Reading a Nanobody Interface, Swap by Swap

The target is a Cof-type HAD-IIB family hydrolase from Bacteroidota.

Target sequence: MIKAIFFDVDGTLLSFRTHRVPDSAVEALQRAREKGVKLFIASGRRKADIDQAHLPDVFDGYVTLNGSRCFLSDGTVVFERFIDREDIETLVAWQQTSQAFPCALVTQEKLHLNFTDENVALLGRQLNLEMPPADDLQEWIAVARSGVSQMLWFISPQQQAEVMAHFSHCRMVRWSPLFGDVIPESAGKDVGIARMVNYLGIRMEDTMAFGDGGNDIAMLHAVGTGVAMGNAAPEVRRAADFVTTPVDEDGIALAFEHFDLL

Starting nanobody, numbered straight along the chain: QVQLVESGGGLVQAGGSLRLSCAASGIDFGVSLMAWYRQDPGKQRALVARISIRGKTNYDDSVKGRFTISRDNAKNTVHLQMNSLKPEDTAVYYCNAALSRERGHYWGQGTQVTVSS

The two are predicted to dock like this:
Amino acid sequence: MIKAIFFDVDGTLLSFRTHRVPDSAVEALQRAREKGVKLFIASGRRKADIDQAHLPDVFDGYVTLNGSRCFLSDGTVVFERFIDREDIETLVAWQQTSQAFPCALVTQEKLHLNFTDENVALLGRQLNLEMPPADDLQEWIAVARSGVSQMLWFISPQQQAEVMAHFSHCRMVRWSPLFGDVIPESAGKDVGIARMVNYLGIRMEDTMAFGDGGNDIAMLHAVGTGVAMGNAAPEVRRAADFVTTPVDEDGIALAFEHFDLL
Amino acid sequence: QVQLVESGGGLVQAGGSLRLSCAASGIDFGVSLMAWYRQDPGKQRALVARISIRGKTNYDDSVKGRFTISRDNAKNTVHLQMNSLKPEDTAVYYCNAALSRERGHYWGQGTQVTVSS
């Protein structure tokens, strides 16, 4: 029996086209909750950015920052990890060279950019979010050194392997051609979900997850039933146990019907 | 035309075994979520076992450890191995297919399983 369901936000609960949760998904979530199913967010976003999406008030907990910070709706922190200082110092040195790339540091209060470009602006439009102005470089360095659990690195998929080879204890998960999310090597949506269900006494085989991005692949593999949205890339769909219709074609509701959650 | 044809039902003594088979045609079996449901008189169909396109299985708690669902994608068949049968396992068993990106389920005609004391 499915006892807990984890949802990515962007391209899974929220349409990239409408920036809203489809009405069919809202109804499906409410009906599954009435059956006693626990509902969770599993996102690359920080909690404050999830709140800006105005999701229905049905979620029992949050796997945020691609699993680097996990907590229950009552505020209990279940798991948290920070990027290693060695990698922070490598990054700080790198960003002072001619090979610097736009990098957002995620803090509780805001994103801290070292500089912006056309790809940073495009991401803001894509997510319907106002991107902050760049920090002074020394302020940005100070924030990086204060400890961060996630960064956004605006490098192409073609650059990824070369850049990441210089870092020892962090890894990139990607859902966009514009940037990758960088998290501690010991984190991930799959790790965060495992910590959450262990805390709650739920077996992994009794879980389900929905995703559409490359940062969802590990999650879809790890849960008892992984569901890819119809709008997901082929490699994400191959990681799933079931491929539903797109977010804009009632994909969550259709999957809930197929799995007897309505 | 989608067709799901069940076989292997019948009468068996308690403690015995049966193997149900379902032959599927007219569907893209390799992308289908396959399941066995049961129906008791006057009740809605209830899930017994499900198997995903990647071979992950899910079981109703009442049959876990006694029943095994399997699929053969080369032959477009799904099976339910039913061991240690009990009188309460008596029901009509239905093969079910849910296709990726399609609304609704496809159902077989059902096969009777009767477990006597």

Every structure and binding effect described here is inferred by computation, not observed in an experiment.

1. With S32N in place, the binder appears to outbind the current lead, which at this point is the starting design. Position 32 lies in CDR1, and neither the old serine nor the new asparagine holds a steady contact with the target. The modelled differences are elsewhere: the binder's Arg54 now packs against the target's Asp241, and Lys56 adds a side-chain hydrogen bond to the backbone of Leu220, while Arg50 loses its bond to the backbone of His258. These contacts do not clearly explain the gain. Asn32 is carried forward in the new lead.

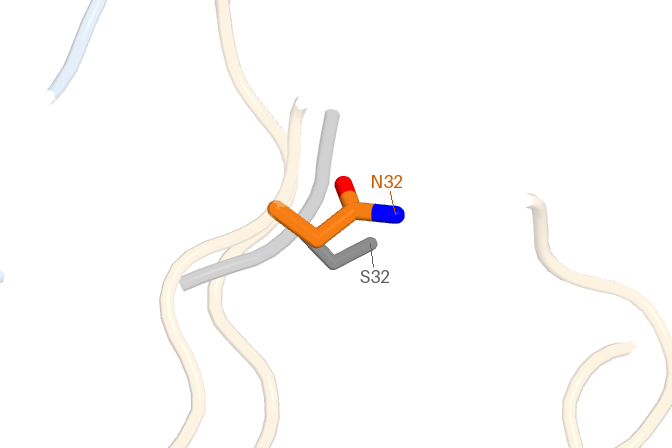
S32N in CDR1, with the old side chain in gray and the new one in orange; no target residue, which would be blue, is close enough to be drawn. Throughout, dashed lines are the polar contacts of just the one model drawn; the text counts only contacts that most of the models share.

2. The R54I + N58K variant looks like a far worse binder than the current lead, by the model's estimate. Both positions are in CDR2. In the lead, Arg54 hydrogen-bonds to the target's His221, packs on Ala239, Ala240 and Asp241, and forms a salt bridge with Asp241; Asn58 only grazes Glu205 and Thr225. With the swaps, neither new side chain settles into a reliable position. Isoleucine has no charge to offer Asp241, which probably hurts, though the pair does not separate its effect from that of Lys58. The lead is unchanged.

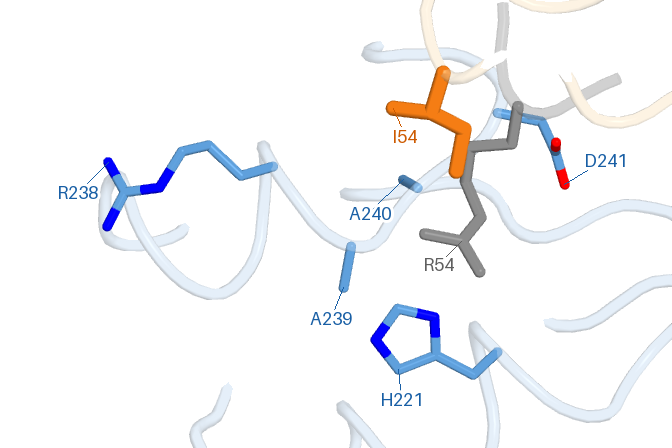
R54I in CDR2, with target residues His221, Arg238, Ala239, Ala240 and Asp241.

3. Given L33D + R54I, the model would expect binding that is greatly diminished. Leu33, in CDR1, packs on two target aromatics, Phe242 and Phe259, and Arg54 holds the contacts described in round 2. Neither replacement has a dependable modelled placement. A likely reason is that a charged aspartate suits two phenylalanines poorly, while isoleucine gives up the charge facing Asp241. The round cannot divide the loss between them, and the lead stays as it was.

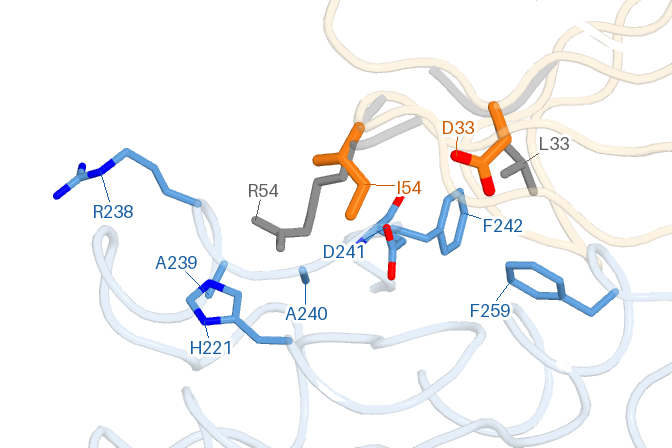
L33D and R54I laid onto the earlier design's pose, with target residues His221, Arg238, Ala239, Ala240, Asp241, Phe242 and Phe259.

4. Scoring I53R + R54I suggests better binding to the target than the current lead achieves. These neighbors in CDR2 in effect trade residues. Ile53 had only grazed Ala240 and Asp241; Arg53 now hydrogen-bonds through its side chain to the backbones of Arg237 and Ala240 and packs on Asp241. Ile54 keeps packing on Asp241 but loses the old arginine's salt bridge and its bond to His221. Elsewhere, the binder's Asp61 gains a salt bridge with the target's Arg203, while Arg101 loses a backbone-to-backbone bond with Val243. One plausible reading is that an arginine beside acidic Asp241 matters more than which of the two positions supplies it. Both swaps join the lead.

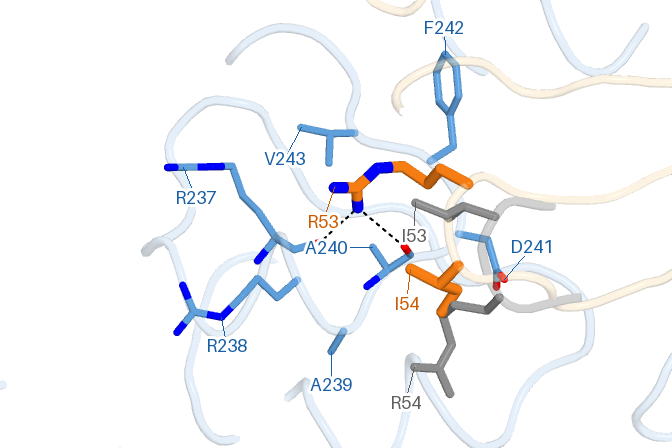
I53R and R54I in CDR2, with target residues Arg237, Arg238, Ala239, Ala240, Asp241, Phe242 and Val243.

5. With K56P in place, the binder appears to underperform the current lead by a wide predicted margin. Lys56, in CDR2, reaches the backbones of Leu220, His221 and Val223 with side-chain hydrogen bonds, and it both packs on Asp241 and forms a salt bridge with it. Pro56 has no trustworthy modelled position. Its short, uncharged side chain can replace neither the hydrogen bonds nor the salt bridge, which probably accounts for the loss. As a single swap, this points directly at position 56. Lys56 stays in the lead.

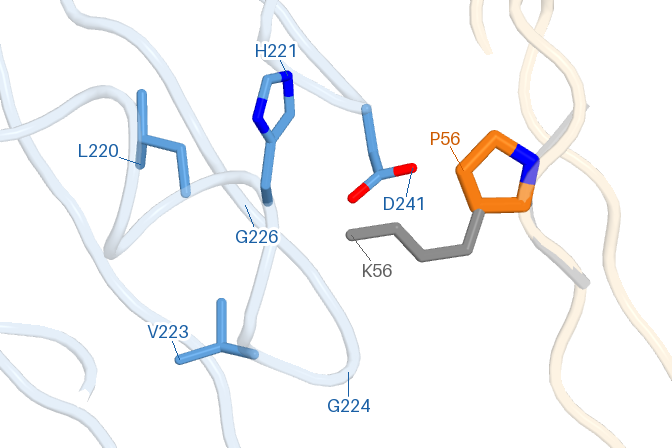
K56P laid onto the earlier design's pose, with target residues Leu220, His221, Val223, Gly224, Gly226 and Asp241.

6. The V31I + L33D variant looks like a much worse binder than the current lead in the model's ranking. Both residues are in CDR1. Val31 has no steady contact with the target, whereas Leu33 packs on Phe242 and Phe259. Neither new side chain is placed with confidence. Valine to isoleucine is a small change, so the likelier burden is the aspartate's charge near two aromatic rings, though the pair does not prove it. The lead remains in place.

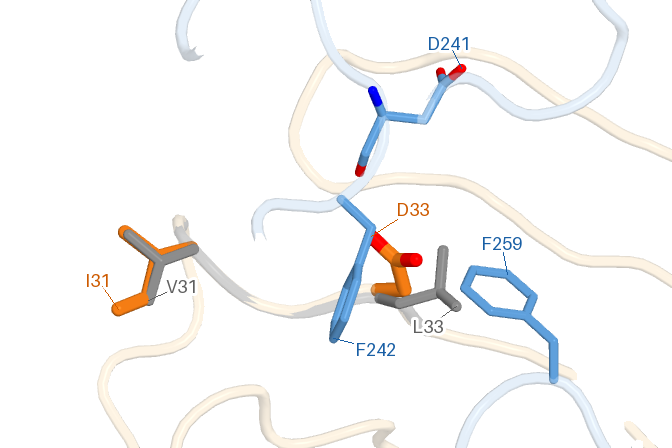
V31I and L33D laid onto the earlier design's pose, with target residues Asp241, Phe242 and Phe259.

7. Given L33D + A98F, the model would expect binding that is severely diminished. Leu33 has the same two phenylalanine partners as before; Ala98, in CDR3, packs on the target's His258. Neither replacement finds a well-defined place in the model. Aspartate again puts charge where a greasy side chain had been, and phenylalanine is far bulkier than alanine, so either could plausibly be at fault. This round does not say which, and the lead is kept.

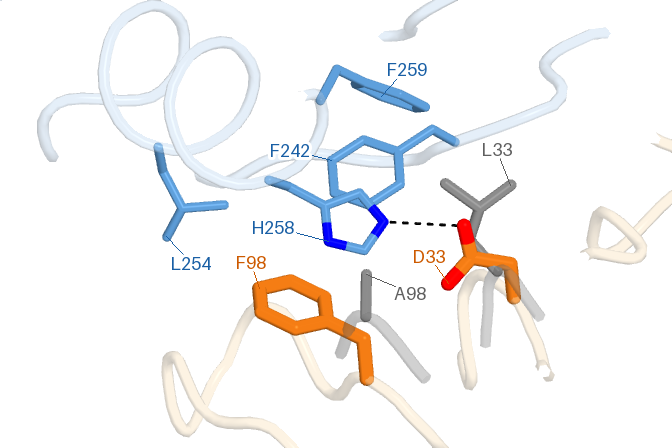
L33D and A98F, with target residues Phe242, Leu254, His258 and Phe259.

8. Scoring R53F suggests far poorer binding to the target than the current lead has. Arg53, gained in round 4, hydrogen-bonds to the backbones of Arg237 and Ala240 and packs on Asp241. Phe53 has no reliable modelled position. Phenylalanine carries no charge and its side chain cannot form those hydrogen bonds, a reasonable explanation for the drop. Because nothing else changes, the predicted loss belongs to this swap. Arg53 stays.

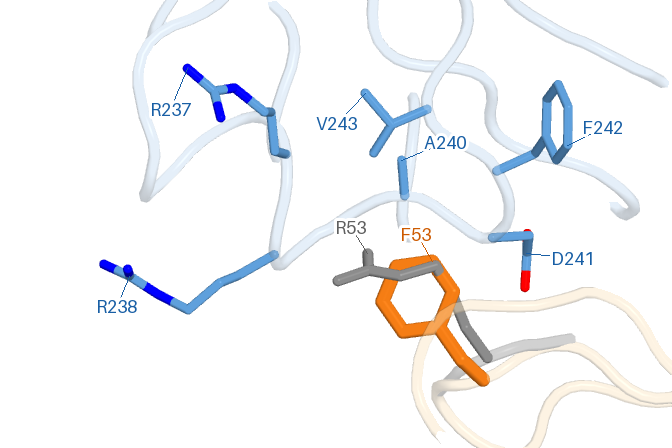
R53F in CDR2, with target residues Arg237, Arg238, Ala240, Asp241, Phe242 and Val243.

9. With N58E + L99I in place, the binder appears to fall far short of the current lead. Asn58, in CDR2, lightly touches the target's Glu205, Gly224 and Thr225; Leu99, in CDR3, lightly touches Phe242 and His258. Neither new residue is confidently placed. Glu58 would bring a second negative charge near Glu205, which may contribute, but the contacts alone do not account for so large a predicted loss, and the two swaps are not separated. The lead carries on unaltered.

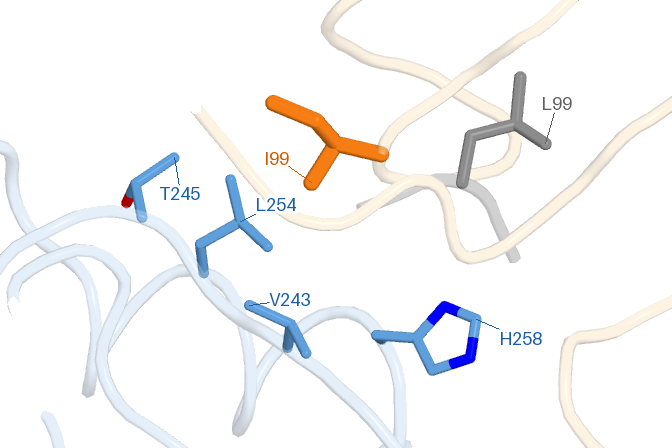
L99I in CDR3, with target residues Val243, Thr245, Leu254 and His258.

10. The K56R + R101Q variant looks like a far better binder than the current lead, according to the model. In CDR2, Arg56 preserves the side-chain hydrogen bonds to the backbones of Leu220, His221 and Val223 and the salt bridge with Asp241, though the packing on Asp241 is no longer seen. In CDR3, Arg101 had no steady contact in the lead, while Gln101 packs on the target's Thr245. Keeping a positive charge at 56 fits what is seen there, but the contacts show only a modest change, and the gain cannot be assigned to either swap. Both are carried forward.

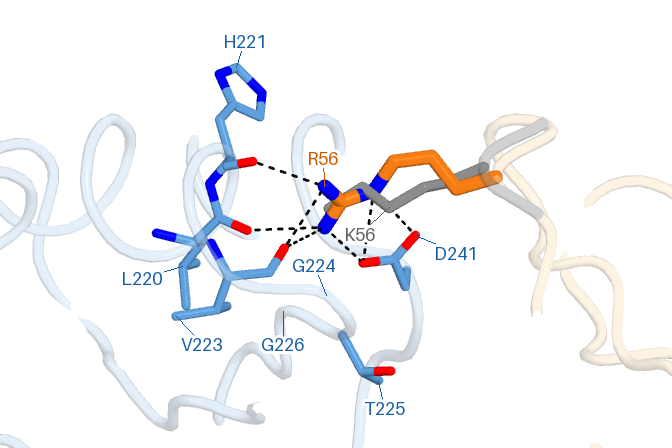
K56R in CDR2, with target residues Leu220, His221, Val223, Gly224, Thr225, Gly226 and Asp241.

11. Given N58K + A98F, the model would expect binding that is heavily diminished. Lys58 gains a side-chain hydrogen bond to the backbone of Glu205, and Phe98 packs on both Phe242 and His258; the binder's Ser100 also picks up packing on Thr244. Against this, Tyr37 loses its hydrogen bond and packing with Asp260, and Arg50 loses its salt bridge with the same residue. The bulk of Phe98 may be displacing those contacts, though Lys58 changed too. The lead is retained.

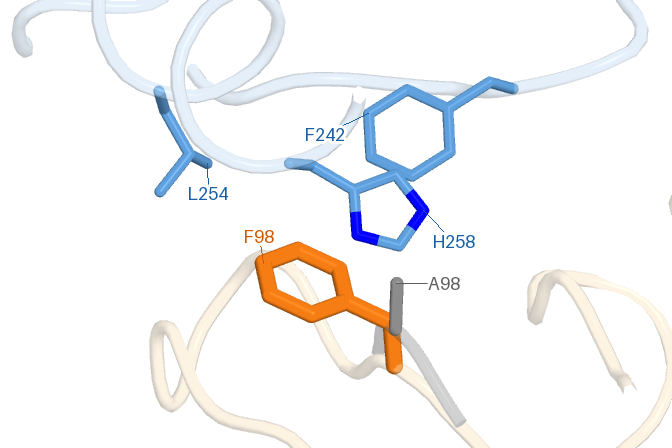
A98F in CDR3, with target residues Phe242, Leu254 and His258.

12. Scoring R53K + A98G suggests poorer binding to the target, a plain predicted loss against the current lead. Lys53 hydrogen-bonds to the backbones of Arg237, Arg238 and Ala240 and still packs on Asp241, so it replaces arginine's contacts well. Gly98 only brushes Phe242 and His258, where Ala98 had packed on His258. Gln101 gains packing on Val243 and a backbone-to-backbone bond with it. Glycine's missing side chain is a possible cause, but the pair leaves this open. Arg53 and Ala98 remain.

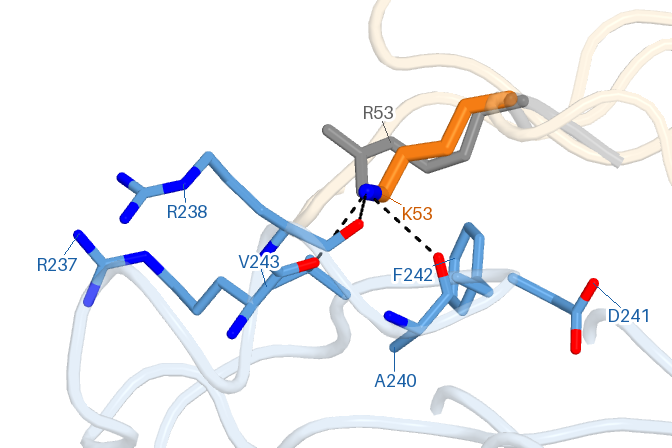
R53K in CDR2, with target residues Arg237, Arg238, Ala240, Asp241, Phe242 and Val243.

13. With A98F in place, the binder appears to underperform the current lead by a large predicted margin. Phe98 packs on Phe242 and His258, one partner more than Ala98 had, yet the whole modelled pose shifts. Asn32 now packs on Phe242 and hydrogen-bonds to the backbone of Val243, and Leu33 packs on His258; in exchange, Tyr37 loses Asp260 and Arg50 loses its packing on Phe259. Phenylalanine is probably too large for this spot. The swap stands alone here, so the predicted loss is its own. Ala98 is kept.

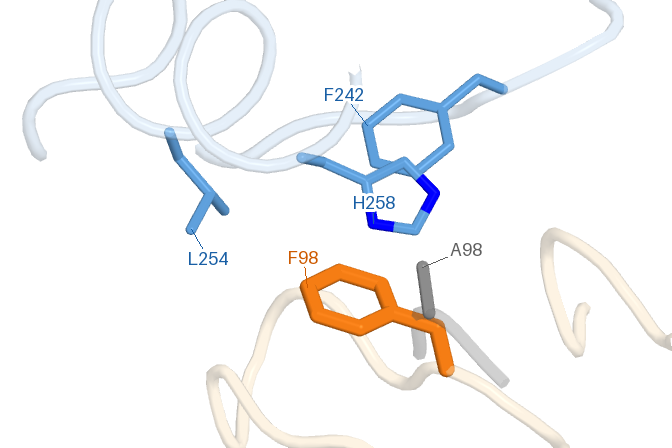
A98F in CDR3, with target residues Phe242, Leu254 and His258.

14. The R53I + Q101A variant looks like a far worse binder than the current lead, as modelled. Ile53 only skims Ala240 and Asp241, without arginine's hydrogen bonds to the backbones of Arg237 and Ala240. Ala101 grazes Val243 and Thr245, where Gln101 had packed on Thr245. Tyr37 also loses its packing on Asp260. Both swaps replace a polar side chain with a smaller nonpolar one, which likely weakens the fit, but their shares are unknown. The lead holds.

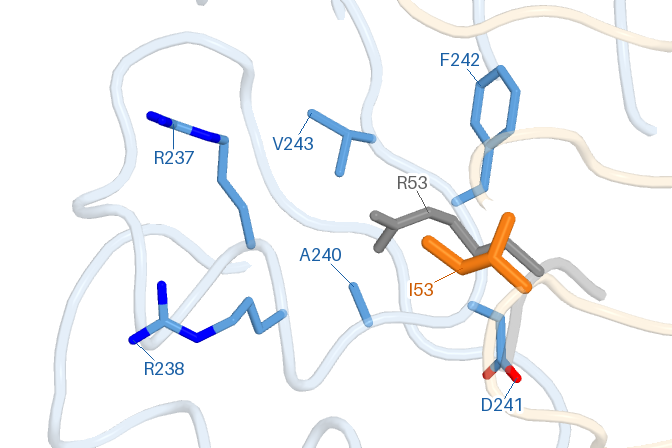
R53I in CDR2, with target residues Arg237, Arg238, Ala240, Asp241, Phe242 and Val243.

15. Given L99V + Q101M, the model would expect binding that is markedly diminished. Met101 packs on Phe242, Thr244, Thr245, Leu254 and His258, and both new residues form backbone-to-backbone bonds with Val243. The pose shifts, however: Asn58 now bonds to Asp206 and the backbone of Met1, and Tyr59 joins Met1 backbone to backbone, while Tyr37 loses Asp260 and Arg50 loses its salt bridge there. The added contacts may not repay the lost ones, and neither swap can be singled out. The lead does not change.

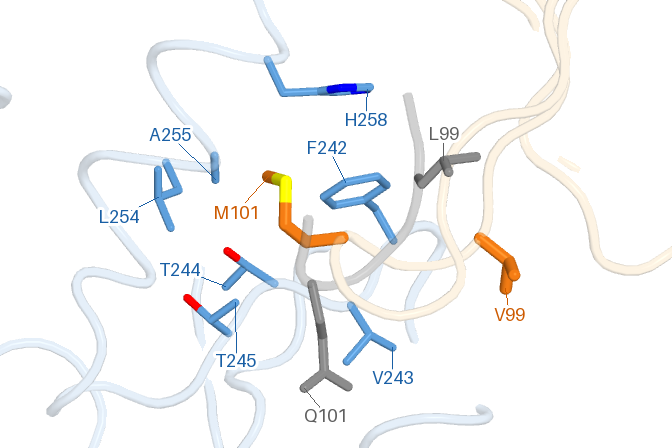
L99V and Q101M in CDR3, with target residues Phe242, Val243, Thr244, Thr245, Leu254, Ala255 and His258.

The best design overall is the one from round 10, carrying S32N, I53R, R54I, K56R and R101Q. It is predicted to bind far better than the starting design, and its modelled interface is held with moderate confidence.

Best design: QVQLVESGGGLVQAGGSLRLSCAASGIDFGVNLMAWYRQDPGKQRALVARISRIGRTNYDDSVKGRFTISRDNAKNTVHLQMNSLKPEDTAVYYCNAALSQERGHYWGQGTQVTVSS

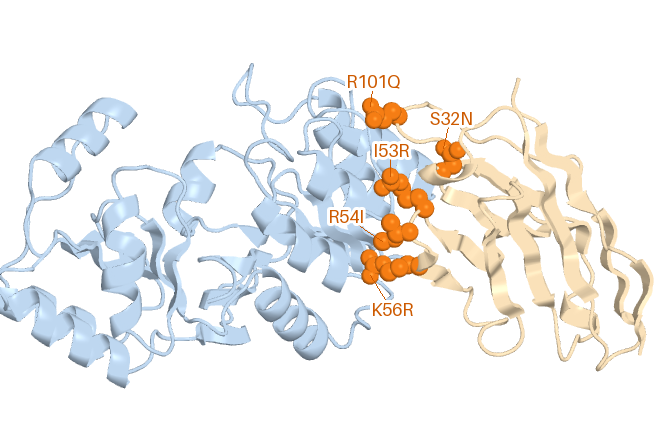
The whole complex, with the target in pale blue, the binder in pale orange, and the side chains that differ from the starting design as orange spheres.

What the predictions favor for this target is, first, positive charge in CDR2 facing Asp241. Position 56 wants a lysine or arginine that also reaches the backbones of Leu220, His221 and Val223; proline fails there on its own. An arginine is favored at 53 or 54: removing Arg54 accompanies a gain only when Arg53 arrives with it, and phenylalanine at 53 fails alone. Lysine at 53 keeps the contacts, but was tried only beside A98G.

Position 33 favors a greasy side chain against Phe242 and Phe259. Aspartate there appears in three heavily losing pairs, though never alone. Position 98 favors small alanine against His258: phenylalanine is too much by itself, and glycine may be too little. At 101, glutamine belongs to a winning pair, while alanine and methionine belong to losing ones. Asparagine at 32 helps for reasons the contacts do not show, and the changes at 58 and 99 remain unresolved because each came with a partner.

Tyr37 and Arg50, which meet Asp260, were never swapped, but their contacts are disturbed in several losing rounds, so they look worth protecting. Above all, the predictions warn against judging a swap by its own new contacts: Phe98 and Met101 both gain packing in designs that are predicted to bind far worse.